Side-chain edits to a minibinder against a protein adenylyltransferase

A phenylalanine at the start of a helix was the most distinctive residue of the modelled site on this protein adenylyltransferase, where a 92-residue minibinder surrounded it with side chains. All structures and effects on binding described here were computational judgments of a predicted interface, not measurements.

Target sequence: MTLAIEIPKNMIREFCKRNGIKKLSVFGSVLRKDFNSESDVDILVEFDDDAKPGFFRLMSMQDELSKMLGRNVDLRTPNDLSRYFREDVISKAVVQYVEG

Starting binder: MKIREALKNPAFRKAYKQFAKLYKKYKGKPKKMKRLVLKMAIFYYYNFVLGNEGEFDDSVLFNKSYEDFSEKTKKKVDKRAEEFVKVIEESQ

Backbone model:
């Protein structure tokens, strides 16, 4: 699937390694045809077991990703997702980085 | 306890200042603003109203989703969101 935006893979890889992220994915409207110049980029991150960032660090990561992509980023973790939709969102998300 | 009384606690005041900076940054971004206000309210509710005394650890928000709360808890969180916004806007 070709995304409507360019994801800078090397910058994403360095960002994830620096922040203890084991998996980073895009989801939501960026995967759909109704994505436009006003749409946020929804990003799902899963952290290494020993990385437990607080809310303010997550917001700093969100700002950094927004600058990197030139778009407003909406950064989420699996636990930020409603338990009723969590599995569906994760299964449809498109992986951009996985450690290993 | 009201947010203005909680601001006498240095740890809560530190977190409040960070929320207030984000509130100012997210003006004009209604989706981000709504989520921020809810996170602020959940942070205040769990760390202060429910008696998580001492350290106001923002990691408490890591595993909380507003959509998962009971309607009773949502009403309490919503009340705190209104109080938080009022205090921030009065201090602008």
């Amino acid at each position: 699937m070709t995304l409507a935006i360019e994801i800078p893979k090397n910058m994403i890889r360095e960002f994830c390694k620096r922040n203890g992220i084991k998996k980073l994915s895009v989801f939501g409207s960026v995967l759909r045809k109704d994505f436009n110049s006003e749409s946020d980029v929804d990003i799902l991150v899963e952290f290494d077991d020993d990385a437990k960032p607080g809310f303010f660090r997550l917001m700093s990561m969100q700002d950094e990703l927004s600058k990197m992509l030139g778009r407003n980023v909406d950064l989420r973790t699996p636990n930020d997702l409603s338990r009723y939709f969590r599995e569906d969102v994760i299964s449809k998300a498109v992986v951009q980085y996985v450690e290993g | 306890m009201k947010i203005r009384e909680a601001l006498k606690n240095p740890a809560f005041r530190k977190a409040y200042k960070q929320f207030a900076k984000l509130y100012k940054k997210y003006k004009g971004k209604p989706k981000k603003m709504k989520r921020l206000v809810l996170k602020m309210a959940i942070f205040y509710y769990y760390n202060f109203v429910l008696g998580n005394e001492g350290e106001f650890d923002d990691s408490v928000l890591f595993n909380k989703s507003y959509e998962d709360f009971s309607e009773k808890t949502k009403k309490k969180v919503d009340k705190r969101a209104e109080e938080f916004v009022k205090v921030i806007e009065e201090s602008q």

That residue, target Phe55, was contacted by binder Phe19, Leu22, Leu36, Lys39, Asp58 and Leu61, from helices 2 to 4. Target Phe56 and Met59 extended the nonpolar patch. Around it, binder Lys25, Arg35 and Lys39 formed salt bridges with target Asp63, Asp74 and Asp80, respectively.

(1) F19H+K32N sharply decreased predicted affinity relative to the starting design. Binder Phe19 had rested against target Phe55 and Phe56, whereas binder Lys32 only grazed the target. The candidate could not be placed reliably. A polar histidine may have suited the aromatic patch poorly, although the edits were not separated.

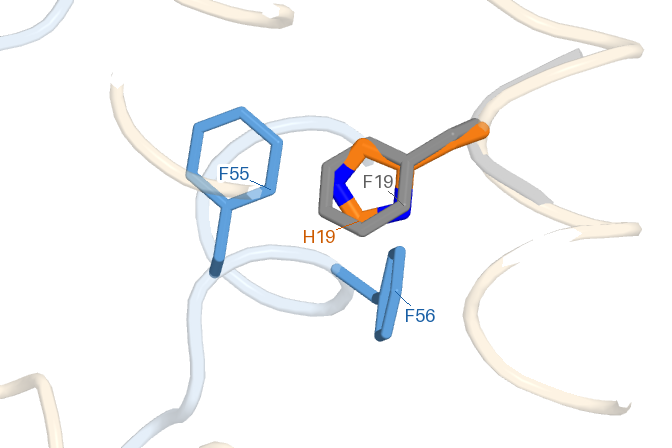
F19H beside target Phe55 and Phe56, with the old side chain gray, the new one orange and target residues blue. The close-ups each come from a single predicted structure, whose polar contacts are dashed; the text counts only contacts that most of the models share.

(2) N63Q+S65D left predicted binding essentially unchanged and was not kept. Binder Gln63 lacked the hydrogen bond that asparagine had made to target Asn79, while the new loop aspartate formed a salt bridge with target Arg86. Gain and loss may have cancelled.

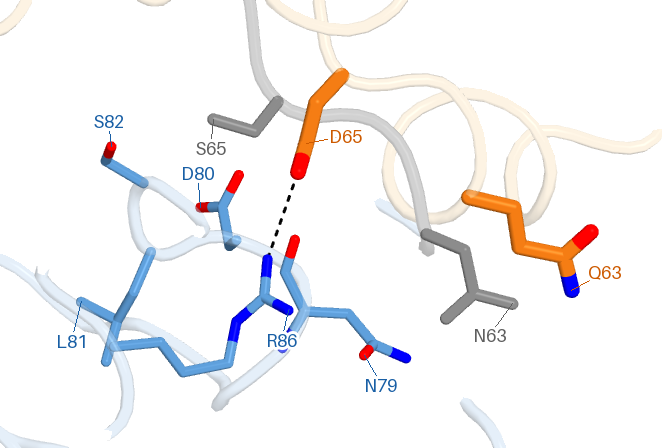
N63Q+S65D with target Asn79, Leu81 and Arg86.

(3) K29Y was disfavored by the calculation. In this binder loop, tyrosine lay against target Asn72, which lysine had only brushed. The added contact did not explain the decline, though removing a positive charge near an acidic surface may have mattered.

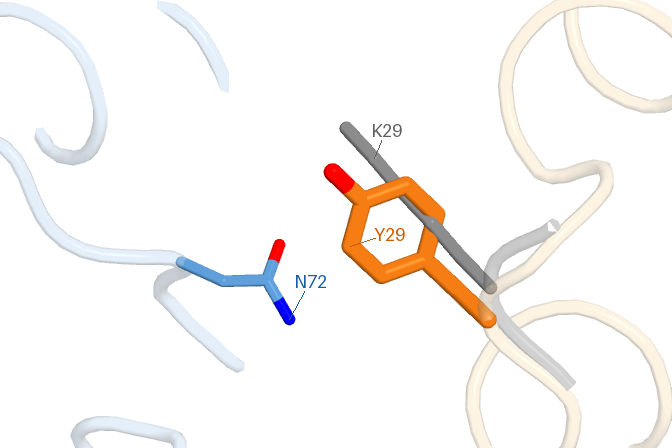
K29Y beside target Asn72.

(4) A15V+K32L made no appreciable difference to predicted affinity, so the starting design remained the running best. Binder Val15 touched target Phe56 as alanine had, and binder Leu32 settled against target Asn72 and Asp74. These polar partners probably offered a leucine little reward.

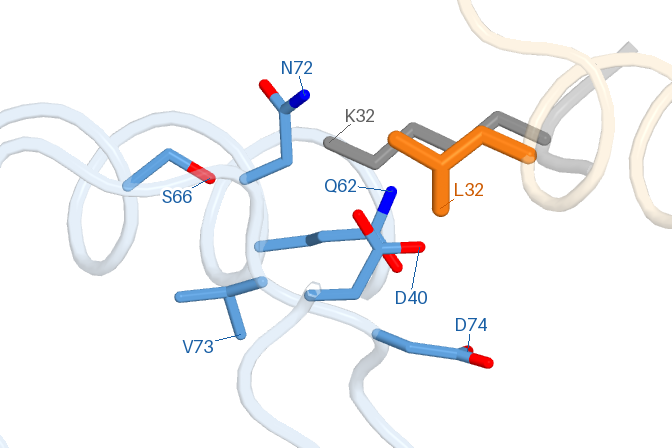
K32L near target Asn72, Val73 and Asp74.

(5) K39L+E67I was predicted to diminish binding, and no dependable binding mode emerged. Binder Lys39 had both leaned on target Phe55 and paired with target Asp80, while binder Glu67 had contacted target Ser82. Leucine cannot supply that salt bridge, a plausible cost, but either edit could have been responsible.

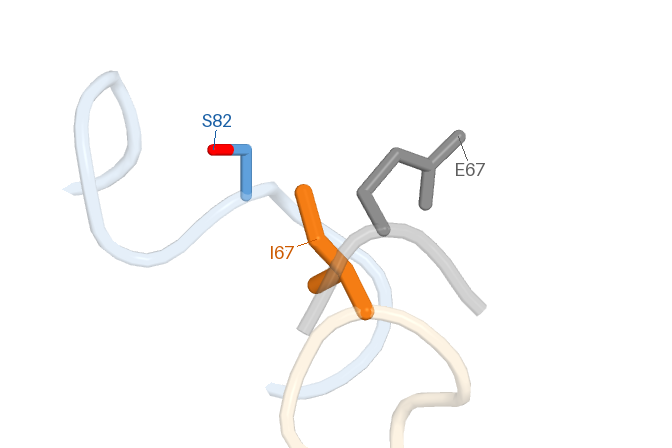
E67I beside target Ser82.

(6) S59T increased predicted affinity and became the running best. On binder helix 4, the extra methyl group appeared to turn a glancing contact with target Gly54 into close packing, which glycine permits by lacking a side chain. The binder also shifted, its Lys29 and Lys32 pairing with target Asp40 and Asp74, so the benefit may not have been purely local.

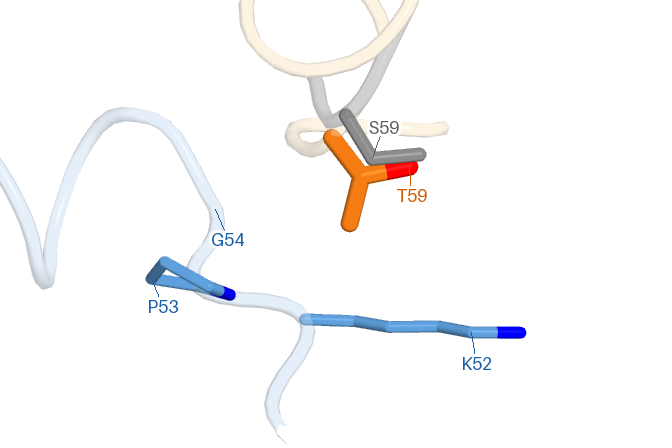
S59T with target Lys52, Pro53 and Gly54.

(7) F19W+D58W greatly reduced predicted binding and left the binder's position uncertain. Binder Phe19 had contacted target Phe55, and binder Asp58 had fitted against target Gly54, Phe55 and Phe56. Aspartate suits the exposed backbone amides at a helix start, and either bulky tryptophan could have crowded this region.

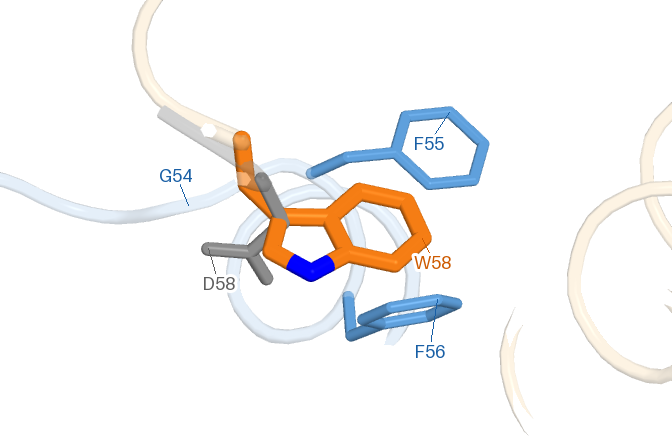
D58W, laid onto the earlier design's pose, with target Gly54, Phe55 and Phe56.

(8) F62M+S65N was strongly favored by the calculation, and both edits were carried forward. Binder Phe62 had faced target Phe47 and Pro53, whereas methionine lay against target Gly54, Phe55 and Leu58. Binder Asn65 hydrogen-bonded to the backbone of target Asn79, Asp80 and Leu81, a stretch serine had scarcely reached. The binder shifted again, giving up the salt bridges gained in candidate 6 and regaining links to target Asp63 and Gln62. Flexible nonpolar packing and backbone recognition may both have contributed.

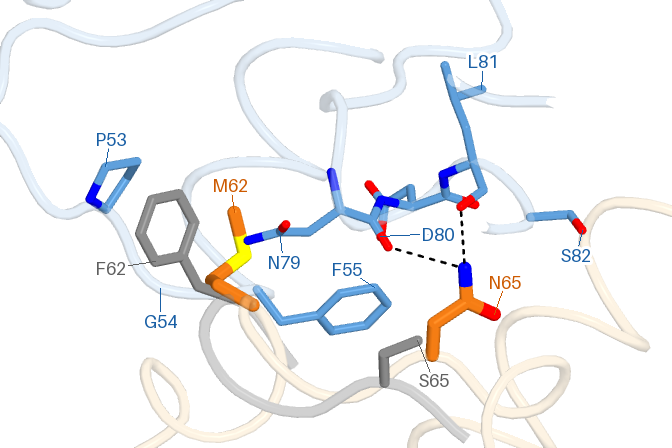
F62M+S65N with target Gly54, Phe55, Asn79, Asp80 and Leu81.

(9) K32L+M62F caused a large decrease in predicted affinity. The restored phenylalanine turned back toward target Phe47 and Pro53, leaving the central patch, and binder Leu32 lost lysine's hydrogen bond to the backbone of target Val73. Because K32L had been tolerated in candidate 4, methionine's removal seemed the likelier cause, although that background differed.

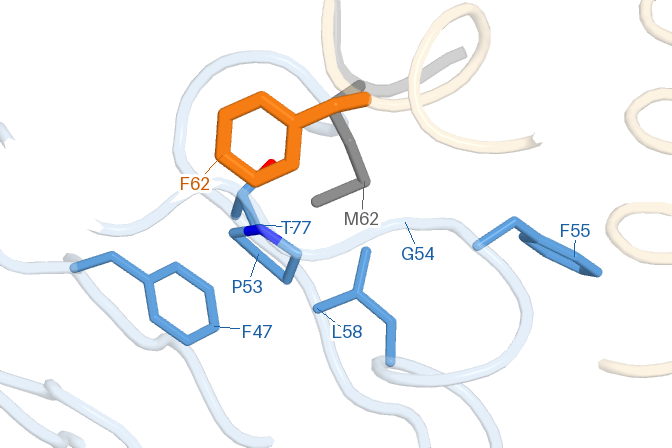
M62F among target Phe47, Pro53, Phe55, Leu58 and Thr77.

(10) With A15F+K32T, predicted binding was reduced. Binder Phe15 found no partner beyond target Phe56, which alanine already touched, and the short Thr32 on the binder made no bond to the backbone of target Val73. Either unproductive bulk or the missing bond could have accounted for the result.

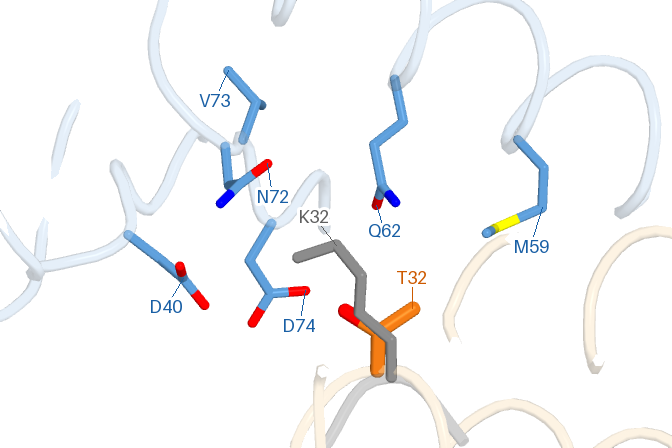
K32T near target Met59, Gln62 and Val73.

(11) F19W+D68Q was heavily disfavored by the calculation. Binder Trp19 retained target Phe55 but lost Phe56, and binder Met62 also came away from target Phe55, suggesting that the larger ring disturbed the cluster. In the binder loop, Gln68 gave up aspartate's contact with target Arg83 and its salt bridge with target Arg86.

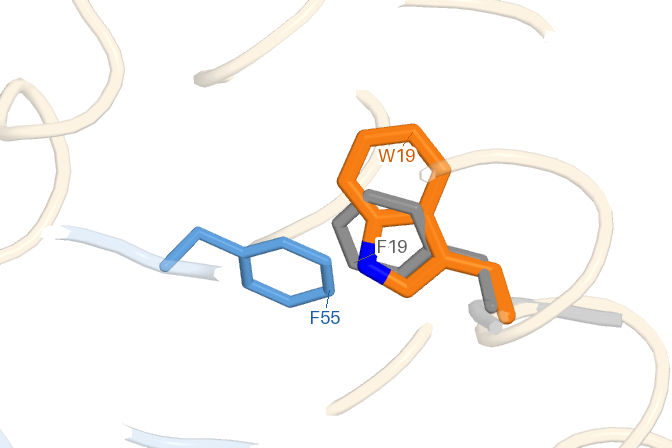
F19W beside target Phe55, with the old binder laid onto the new pose.

(12) K39I+M62Y lowered predicted affinity. Binder Ile39 still touched target Phe55 but could not pair with target Asp80. Binder Tyr62 moved off the central patch toward target Lys52 and Pro53, much as phenylalanine had, suggesting that a rigid ring fitted methionine's space poorly.

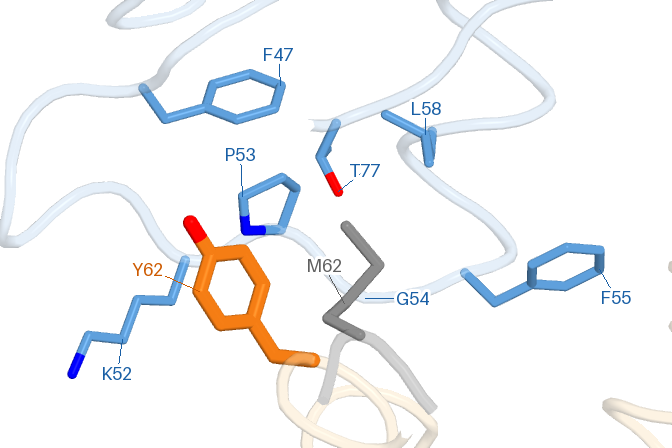
M62Y with target Lys52, Pro53, Gly54, Phe55 and Leu58.

(13) R35K was predicted to diminish binding despite preserving the charge. From binder helix 3, arginine had bridged target Asp74 and Asp80 and hydrogen-bonded to target Gln62 and the Leu75 backbone. Of these bonds, lysine kept only the Asp74 bridge, while remaining near the like charge of target Arg76. The broad guanidinium group apparently served several acceptors that one amine could not.

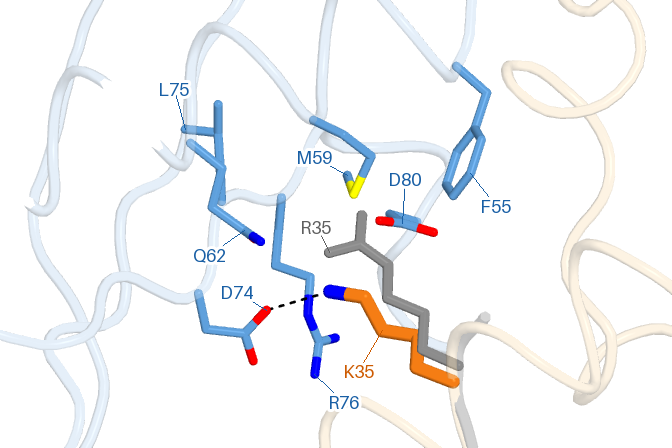
R35K among target Gln62, Asp74, Leu75, Arg76 and Asp80.

(14) V37F+A81G improved predicted binding and became the running best. Neither position, on binder helices 3 and 5, had a persistent target contact before or after. Binder Glu67 gained a backbone hydrogen bond to target Arg83, so an adjustment within the binder was possible, but direct contacts offered no explanation.

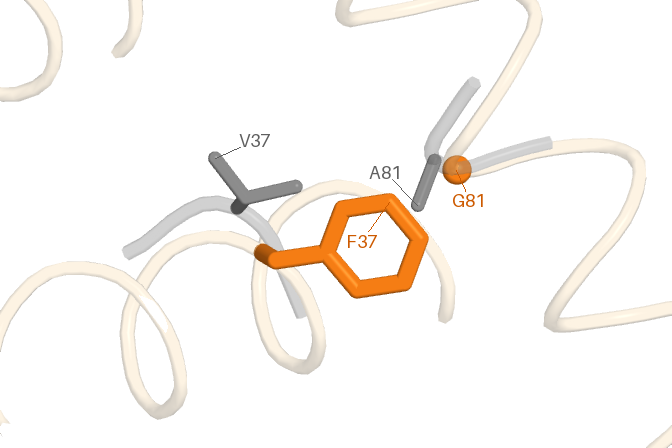
V37F+A81G, with no target residue close enough to be drawn.

(15) For L22F+D58K, predicted affinity decreased. Binder Phe22 kept leucine's partners, target Phe56 and Met59. Binder Lys58, however, lost all of aspartate's steady contacts, including hydrogen bonds to the backbone of target Phe55 and Phe56. Loss of this helix cap was a plausible cause, though not an isolated one.

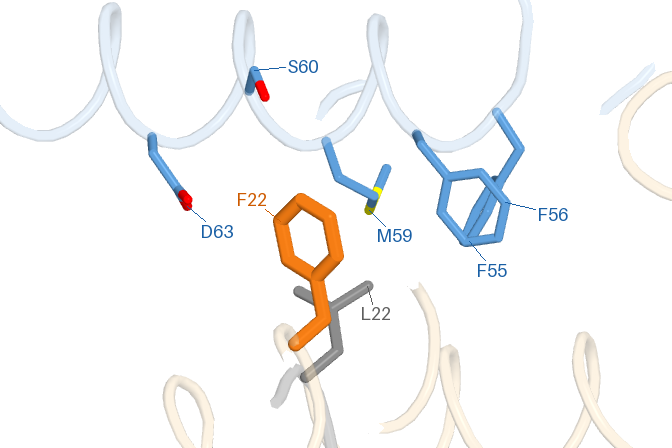
L22F near target Phe55, Phe56 and Met59.

(16) K32N+K39Y was disfavored by the calculation. Binder Asn32 fell short of the target Val73 backbone. Binder Tyr39 stayed against target Phe55 but replaced the salt bridge to target Asp80 with a hydrogen bond. Each edit removed a positive charge, which probably suited this acidic side of the site less well.

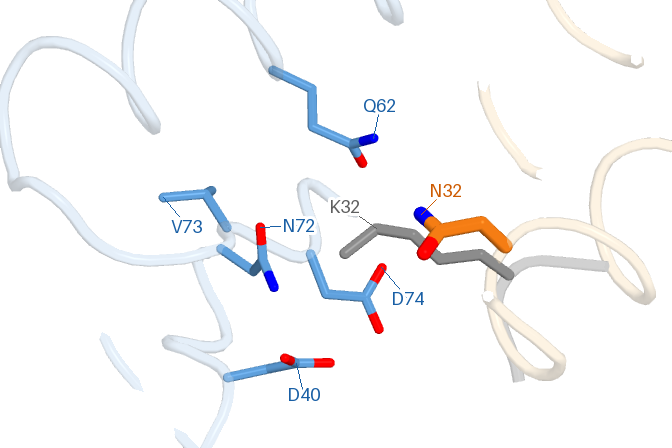
K32N near target Gln62, Val73 and Asp74.

(17) R35D+D68Q steeply reduced predicted binding. Binder Asp35 paired with target Arg76 but forfeited the bridges to target Asp74 and Asp80, which probably now repelled it. Binder Gln68 also lost aspartate's salt bridge, by this stage made with target Arg83, so the cost may have been shared.

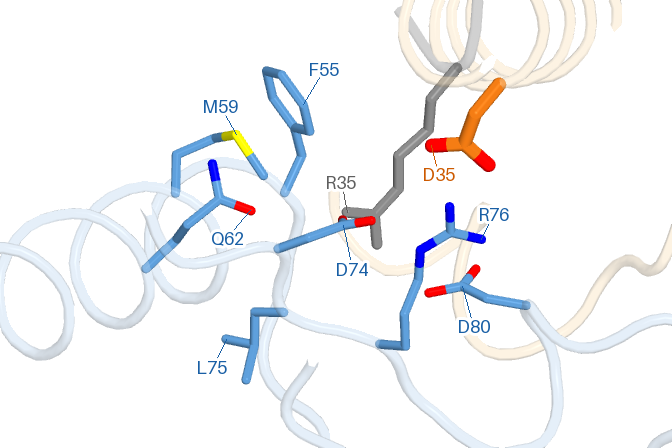
R35D among target Asp74, Arg76 and Asp80.

The best design overall was candidate 14, which carried V37F+S59T+F62M+S65N+A81G and had much higher predicted affinity than the start.

Final binder: MKIREALKNPAFRKAYKQFAKLYKKYKGKPKKMKRLFLKMAIFYYYNFVLGNEGEFDDTVLMNKNYEDFSEKTKKKVDKRGEEFVKVIEESQ

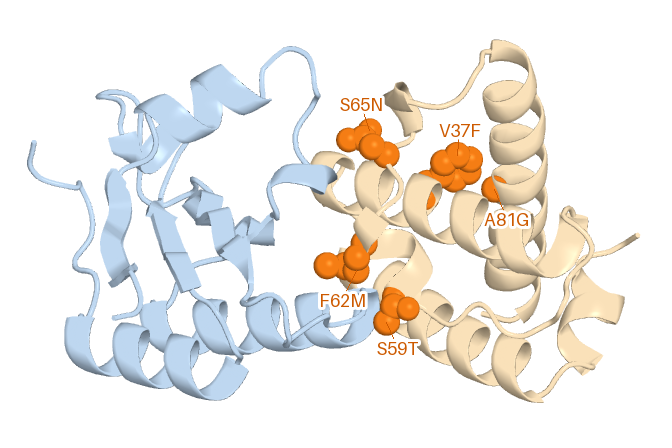
The final complex, with the target pale blue, the binder pale orange and side chains that differ from the start as orange spheres.

Taken together, the predictions favored a close nonpolar fit around target Phe55 and Phe56, supplied by binder Phe19, Leu22, Leu36, Leu61 and a flexible Met62, with binder Thr59 against target Gly54. They also favored short polar side chains that bonded to the target backbone, namely binder Asp58 and Asn65. At the rim, the preferred design matched charges: binder Lys25, Arg35 and Lys39 faced the target's aspartates, with arginine better than lysine at 35, and binder Asp68 faced its arginines. Designs were disfavored when they carried histidine or tryptophan at binder position 19, tyrosine at 29, an aromatic ring in place of Met62, or replacements for Lys39, Asp58 or Asp68. Only K29Y, S59T and R35K were tested alone, so the other preferences remained inferences from paired edits and modelled contacts.